# Shaping a minibinder for gamma-glutamylcyclotransferase

A leucine on a loop of gamma-glutamylcyclotransferase from Burkholderiaceae marks the spot where a 65-residue minibinder brings together its first helix and a loop tyrosine. The binder's C-terminal tail reaches another part of the site, lined with polar and aromatic residues. All the structures and binding effects described here are computed predictions, and none has been measured.

Target sequence: MSQVCYFAYGSNMSAARLSERLSRFGEALIERWPGIVDGYRLTFNKVSSRQDWVGFANIEAAADCRVEGTLNAMSARALDALDSIELVPLHYRRAGVLVRDGATGRLTLAVTYVANPAMVRPNLRPTRDYLDHLLAAADVLPRAYLDHVRAVECWT

Starting binder: MSRRILEALQAFIKYLSEAMQSGKWKPKHPFRYSDEELRKAWKAFGGDPKDVEEIIKLIQEGDQP

Computed backbone of the complex, before any changes:
Amino acid sequence: MSQVCYFAYGSNMSAARLSERLSRFGEALIERWPGIVDGYRLTFNKVSSRQDWVGFANIEAAADCRVEGTLNAMSARALDALDSIELVPLHYRRAGVLVRDGATGRLTLAVTYVANPAMVRPNLRPTRDYLDHLLAAADVLPRAYLDHVRAVECWT
Amino acid sequence: MSRRILEALQAFIKYLSEAMQSGKWKPKHPFRYSDEELRKAWKAFGGDPKDVEEIIKLIQEGDQP
Repeated sequence: MSQVCYFAYGSNMSAARLSERLSRFGEALIERWPGIVDGYRLTFNKVSSRQDWVGFANIEAAADCRVEGTLNAMSARALDALDSIELVPLHYRRAGVLVRDGATGRLTLAVTYVANPAMVRPNLRPTRDYLDHLLAAADVLPRAYLDHVRAVECWT
Repeated sequence: MSRRILEALQAFIKYLSEAMQSGKWKPKHPFRYSDEELRKAWKAFGGDPKDVEEIIKLIQEGDQP
């Protein structure tokens, strides 16, 4: 059985959302736990094709910053299904990241998604509804981190 | 969704990325595609015509990361 570890920092941090998305492809989330990626910052600068003033989550290299999120165990087929949802490689690309693993206390190599440069725009904001998906990770992520997410300027 | 449709979708998204980079497919916007633009690309890709409407729907629903 081939398993992969996927690091989610955006709306897929919601267990309900991720599980429902995978179920449309006959796939499942196997296990989910917190992790931290050092040397990156969370942004909302990936343009929405539907509303080009709206931004979706992305990460960018940034010294002395960190991104918190969820590590998600799934089959390689499940990750292939997620690629389709994220429009890989058209909109996002897979990238390897080293994650401070909240379950083991060690570094874990995981796959994440990073927006292709052509999809990155300045002066975007997420919607409140989009941010609420990130806040659904309150079961596993610290309140202090999610308070910073909650404070992100958004469209209402 | 069937495995057949998922595999076709994945192959088509890869095709779109490559075709846009090479100039074979020239959508009006790099991030927003009309159904007609996708239909033309699907035909050029050689996709099964019976699948095209489901594939278009999946792509148009897919930009919700």

That leucine is the target's L90. Each candidate is built from the incumbent, the best design so far, and compared with it. Changes always refer to binder residues.

1. What happens with Y33→R and E61→K together? The candidate underperforms badly in silico, and the start remains the incumbent. The binder's loop residue Y33 rests on target L90 and hydrogen-bonds to target H91, while E61 in helix 3 only grazes target R50. The variant cannot be placed reliably, so its contacts are unknown. Losing the aromatic ring is a plausible cause, but the pairing prevents a firm attribution.

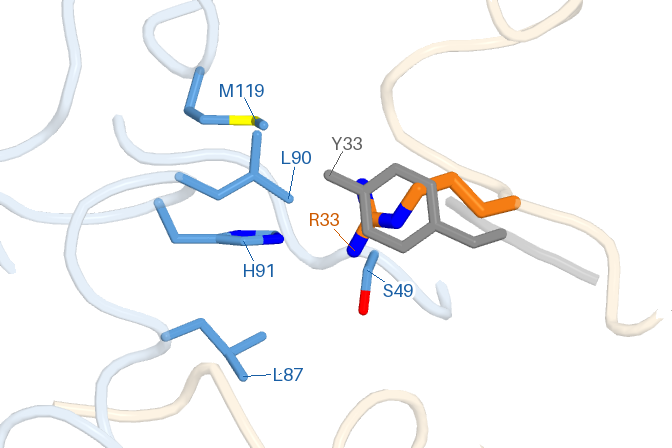
Y33→R near target S49, L87, L90, H91 and M119, with the old side chain in gray, the new one in orange and target residues in blue. These views use one predicted model apiece and draw its polar contacts as dashes; the text follows the consensus of the predictions, so the two can differ.

2. How does Q64→D in the tail fare? Predicted affinity is essentially unchanged, and the change is not kept. Glutamine lies against target R50 and hydrogen-bonds through its backbone to target R17 and R21. Aspartate forms salt bridges with R17 and R21 and touches target F56 and Y130. The cost of stripping water from a charge may offset the new pairing.

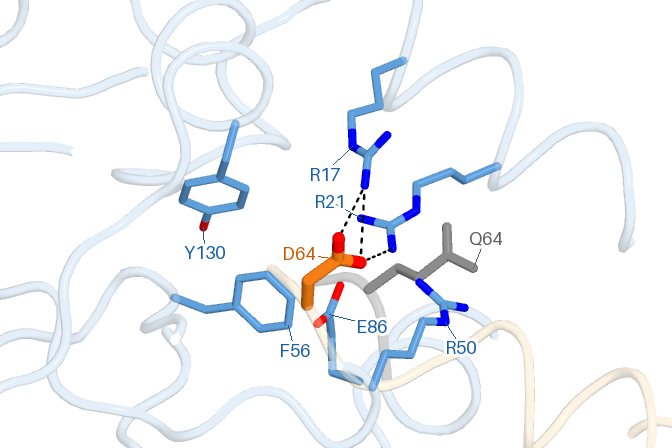
Q64→D among target R17, R21, R50, F56, E86 and Y130.

3. What does D63→W do, one step back along the tail? Predicted affinity decreases sharply, so the incumbent stays. The aspartate forms a salt bridge with target K46, hydrogen-bonds to target S49 and touches target F56. Tryptophan yields no dependable binding geometry. It cannot supply that charge, and its large ring may not fit.

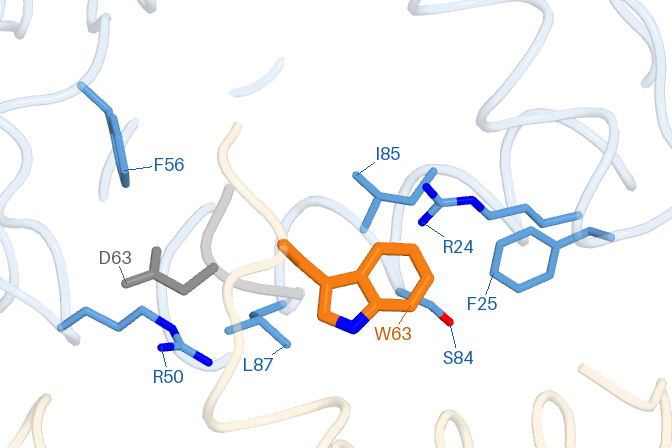
D63→W with target R24, F25, R50, F56, I85 and L87.

4. How do L9→I and Q60→M compare with the incumbent? They underperform by a wide margin in silico and are dropped. L9 in helix 1 sits against target S84, and the backbone of Q60 in helix 3 hydrogen-bonds to target R50. With the variant's placement uncertain, neither change can be singled out, although isoleucine branches closer to the backbone and may pack differently.

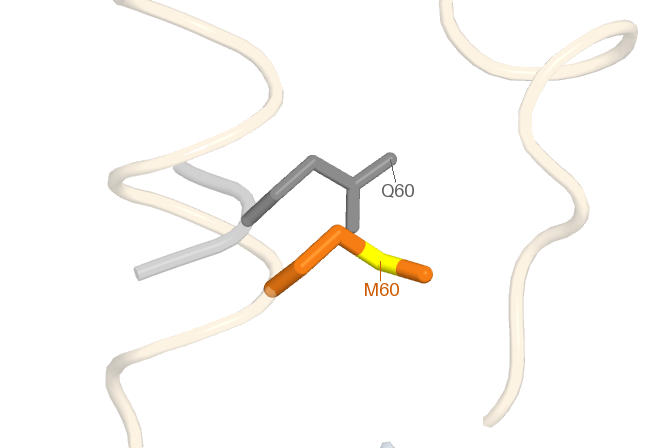
Q60→M, with no target residue near enough to be drawn.

5. What about L9→V with S17→T, both in helix 1? Predicted affinity decreases, and neither is kept. L9 meets target S84 and S17 meets target P89 and L90, but the replacements give no trustworthy model of the complex. Both are beta-branched, a shape that helices tend to disfavor, which may contribute.

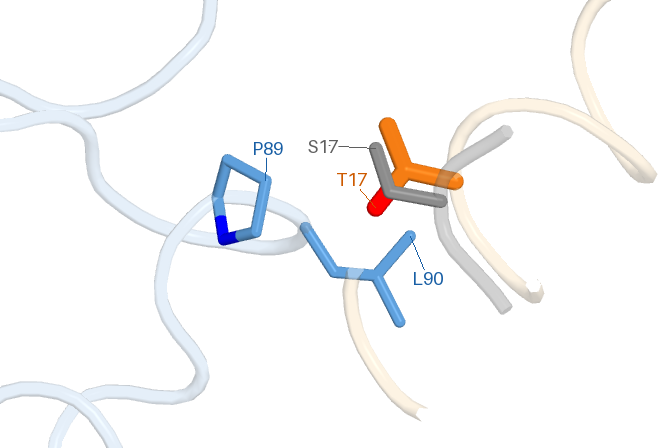
S17→T beside target P89 and L90.

6. What comes of D63→G and P65→N in the tail? This candidate outperforms the start in silico and becomes the incumbent. Glycine gives up the salt bridge to target K46 and the bonds to target S49, instead using its backbone to hydrogen-bond with K46 and target I85. Asparagine retains proline's contacts with target S11, Y92 and Y130. It adds side-chain hydrogen bonds to the target's Y9 and A57 backbone, plus a backbone bond to target E86. A more flexible tail may settle better into this polar site, though the changes share the credit.

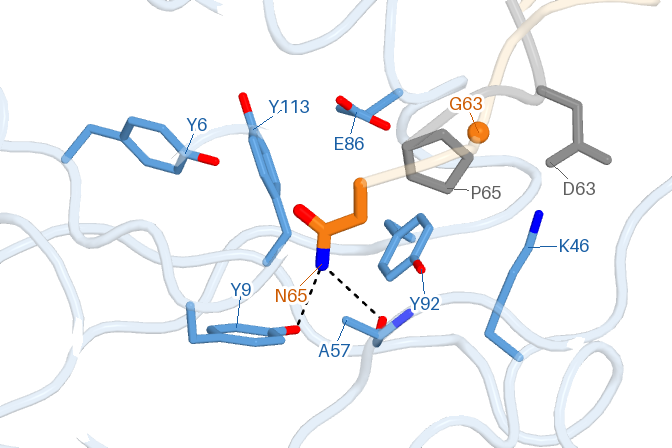
P65→N and D63→G with target Y9, K46, A57, E86 and Y92.

7. Where do I13→L and F31→N lead? Predicted affinity increases, and both are carried forward. In helix 1, position 13 shifts from the target's S84 and L87 to its L87, V88 and L90. In the loop, phenylalanine lies against target V47, D52, M119 and R121, whereas asparagine keeps V47 and M119 and hydrogen-bonds to the backbone of target A118. Leucine may suit the hydrophobic patch and asparagine the partly charged surface, but their effects are not separated.

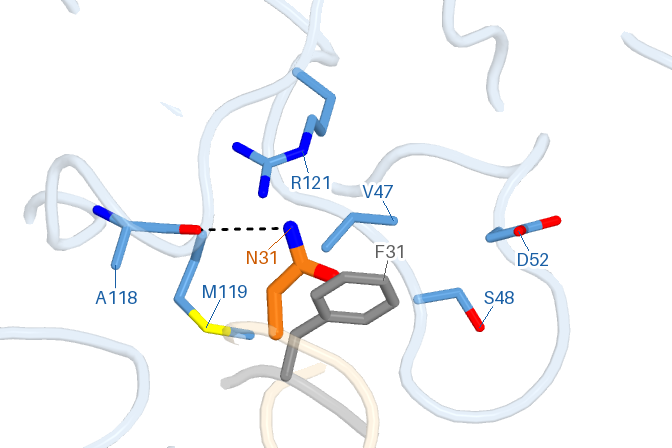
F31→N near target V47, S48, D52, A118, M119 and R121.

8. What is the effect of L6→A in helix 1? It outperforms the incumbent in silico and takes its place. Leucine touches target F25, A81 and S84, while alanine reaches only F25. Meanwhile, binder M1 regains a backbone hydrogen bond with target R24, and binder L9 comes against F25. The small, helix-friendly side chain may let this end of the helix seat better, even though some contacts elsewhere are lost.

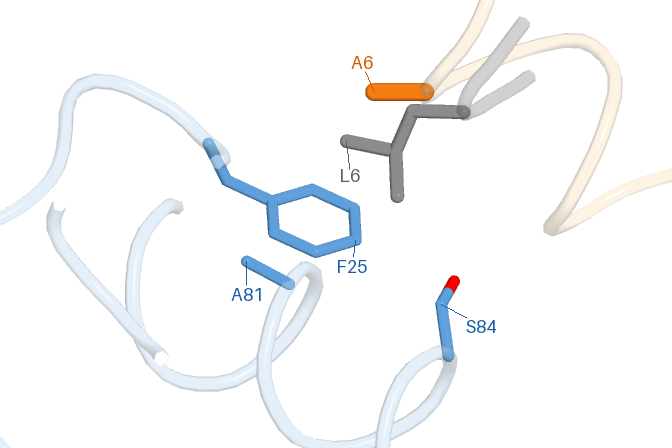
L6→A facing target F25, A81 and S84.

9. How does the pair R32→K and E61→Q perform? It comes out about level in silico, so the incumbent stands. In the loop, lysine preserves arginine's salt bridge to target D52 and its contact with target S49, though not with target R50. Position 61 hardly reaches the target in either form. Either positive side chain seems adequate at 32.

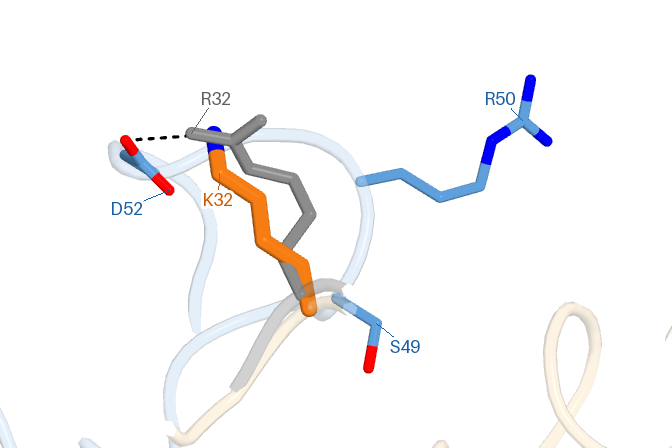
R32→K beside target S49, R50 and D52.

10. What if Q60→E accompanies Q64→D? Predicted affinity decreases, and the pair is set aside. Position 60 loses its backbone hydrogen bond to target R50. In this incumbent, the Q64 backbone bonds to target S11 and E86. Aspartate loses the S11 bond and gains salt bridges to target R17 and R21, but also brings its charge close to E86. Either that repulsion or the loss at 60 could matter, since the earlier neutral result for Q64→D involves a different tail.

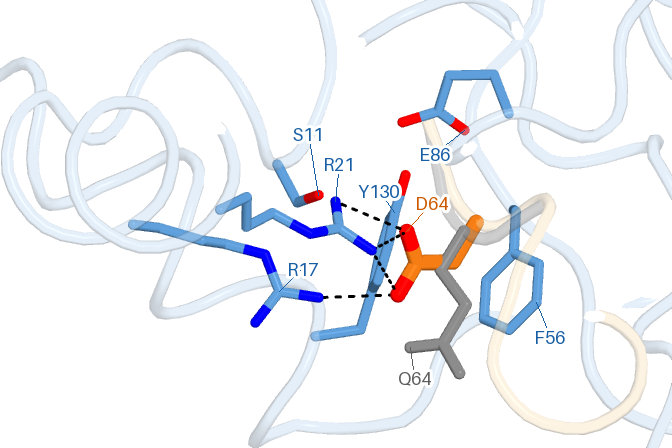
Q64→D with target S11, R17, R21, F56, E86 and Y130.

11. How does helix 1 respond to K14→V and S17→W? Predicted affinity holds roughly steady, and neither change is adopted. Valine largely gives up lysine's contact with target P89, while tryptophan rests on target P89 and L90 just as serine does. Position 17 appears to have room for bulk, with no evident reward in this pairing.

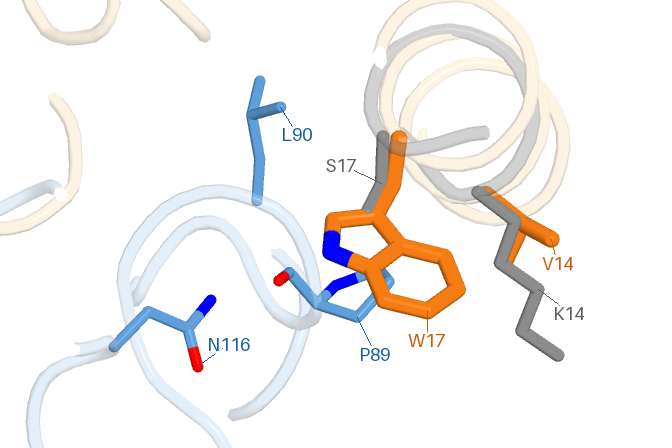
S17→W and K14→V near target P89, L90 and N116.

12. What does G63→K do on its own? It underperforms severely in silico, and glycine stays. The glycine backbone hydrogen-bonds to target K46 and I85, whereas the lysine variant has no reliable bound arrangement. A long side chain may crowd the site or restrict the tail's shape, and its positive charge would lie near K46.

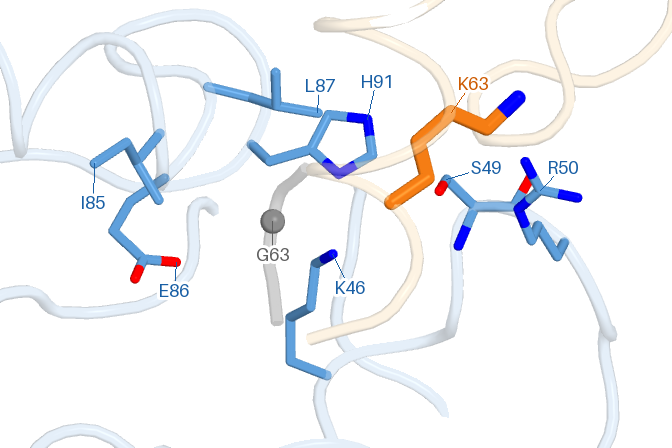
G63→K laid onto the incumbent's pose, with target K46, S49, R50, I85 and E86.

13. What follows from combining Q60→E with N65→V? Predicted affinity decreases steeply, leaving the incumbent in place. Position 60 again loses its bond to target R50. Valine fits against target Y9, A57, E86, Y92 and Y113 and still makes backbone hydrogen bonds, but it lacks asparagine's side-chain bonds and the link to target Y130. Some helix 1 packing also disappears. The contacts do not reveal how the penalty divides between the changes.

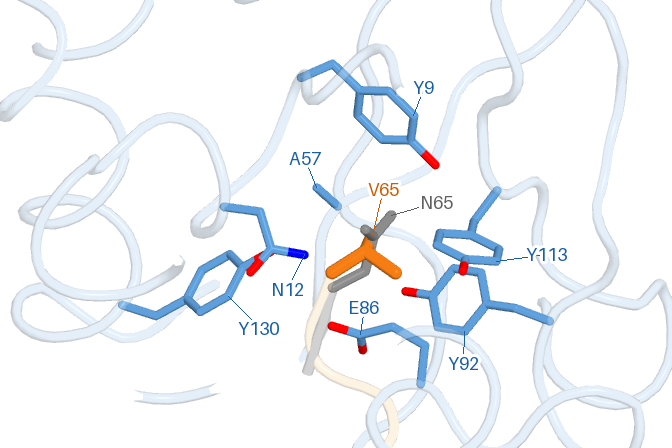
N65→V among target Y9, N12, A57, E86, Y92, Y113 and Y130.

14. And L13→W together with Q64→D? The candidate underperforms heavily in silico and is not kept. L13, now against target S84 and L87, gives way to a ring that touches target L87, L90 and H91 and hydrogen-bonds to the backbone of target V88. Binder M1 loses its bond to target R24, suggesting that the bulk displaces helix 1. Aspartate again pairs with target R17 and R21 while sitting near the like-charged target E86, so both changes are suspects.

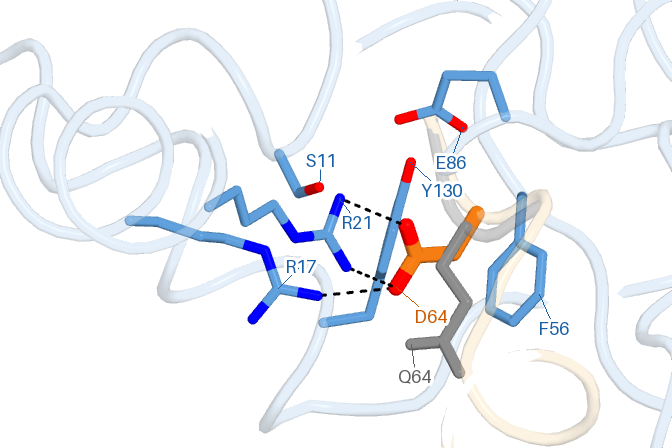
Q64→D near target S11, R17, R21, F56, E86 and Y130.

15. How do S17→G and G62→A fare? Predicted affinity scarcely moves, and the incumbent remains. Glycine at 17 loses most of serine's contact with target P89 and L90. At the start of the tail, alanine rests on target I85 and L87, which glycine only brushes. The effects may be small, or they may cancel.

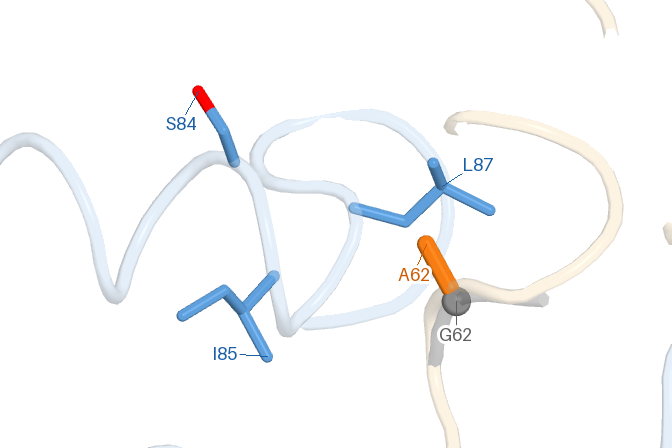
G62→A beside target S84, I85 and L87.

16. What is the result of R3→D with N65→Q? The pair underperforms in silico and is discarded. In helix 1, aspartate turns a like-charge encounter with target R77 into a salt bridge. At the tail's tip, the longer glutamine hydrogen-bonds to the target's Y6 and N12 instead of its Y9 and A57. These contacts look reasonable and do not explain the decrease.

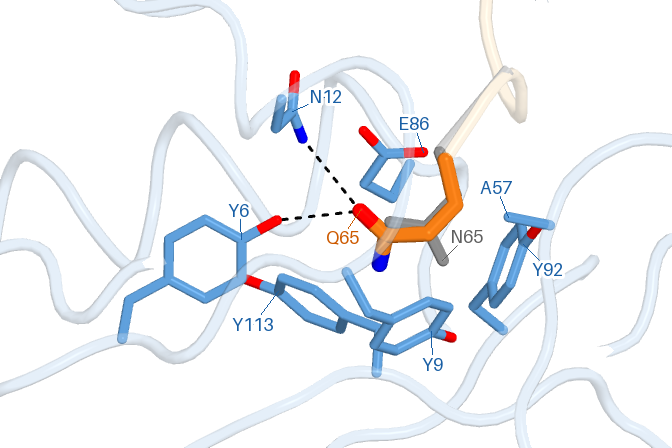
N65→Q with target Y6, Y9, N12, A57, E86, Y92 and Y113.

17. What does N65→I do alone? It roughly matches the incumbent in silico, so asparagine is retained. Isoleucine has no side-chain hydrogen bonds, but it nestles against target A57, E86, Y92 and Y113 while its backbone bonds to target S11, N12 and E86. Packing can apparently substitute for the amide. This casts suspicion on Q60→E in candidate 13, although valine is never tested alone.

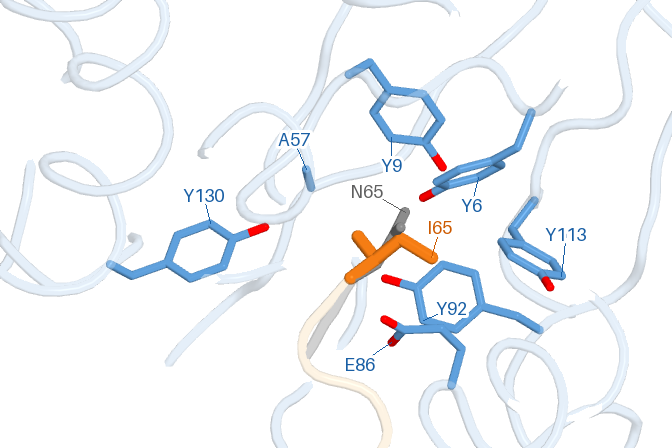
N65→I among target Y6, Y9, A57, E86, Y92, Y113 and Y130.

18. What do E61→N and G62→Q do where helix 3 meets the tail? Predicted affinity decreases, and neither is carried forward. The original residues only skim the target. Asparagine hydrogen-bonds to target R50, while glutamine bonds to the backbone of target S84 and touches target I85 and L87. However, binder M1, R3 and L9 lose packing against target R24, R77 and F25, respectively, so the local gains may come at the expense of the binder's N-terminal end.

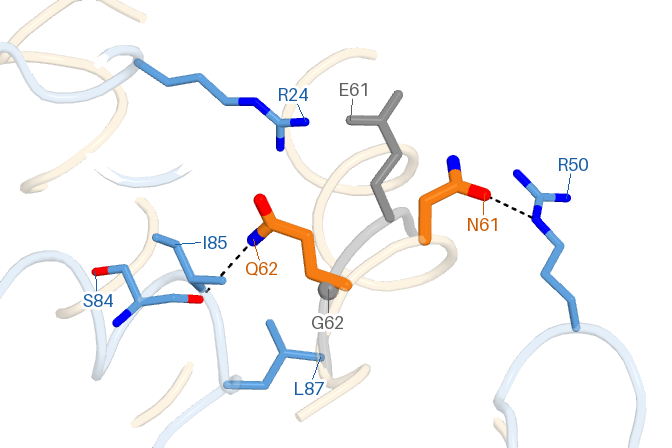
G62→Q and E61→N with target R24, R50, S84, I85 and L87.

The best design overall is candidate 8, which carries L6→A, I13→L, F31→N, D63→G and P65→N. It far outperforms the start in silico, and its interface is modelled with confidence.

Final binder: MSRRIAEALQAFLKYLSEAMQSGKWKPKHPNRYSDEELRKAWKAFGGDPKDVEEIIKLIQEGGQN

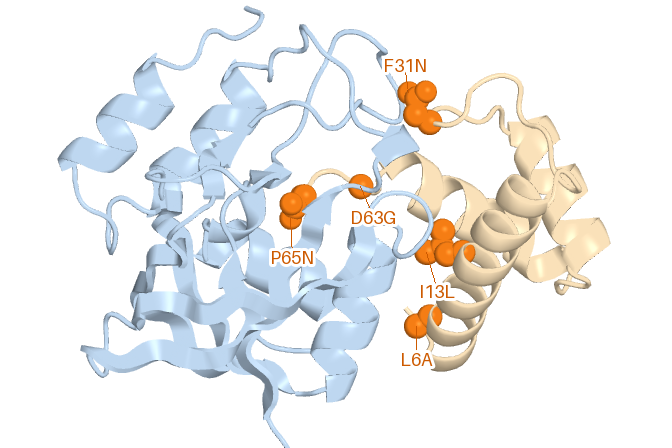
The whole final complex, with the target in pale blue, the binder in pale orange and side chains that differ from the start as orange spheres.

The predictions favor a binder whose tail engages the target largely through backbone hydrogen bonds. That means glycine at 63, beside target K46 and I85, followed by glutamine at 64 and either asparagine or isoleucine at 65, near target S11, E86 and Y92. Just upstream, they favor keeping glutamine at 60, whose backbone reaches target R50.

Along helix 1, the preferred pattern is a small alanine at 6 against target F25, with leucines at 9, 13 and 16 covering target F25, S84, L87 and L90. Position 17 appears more permissive. In the binder's loop, the favored designs have a polar asparagine at 31, a positive charge at 32 for target D52, and tyrosine at 33 for target L90 and H91.

The clearest thing to avoid, by these predictions, is a large side chain such as tryptophan or lysine at 63. Paired changes give less certain warnings against beta-branching at 9, tryptophan at 13, arginine at 33, replacing glutamine at 60, glutamine at 62, and an acid at 64 when it lies near target E86.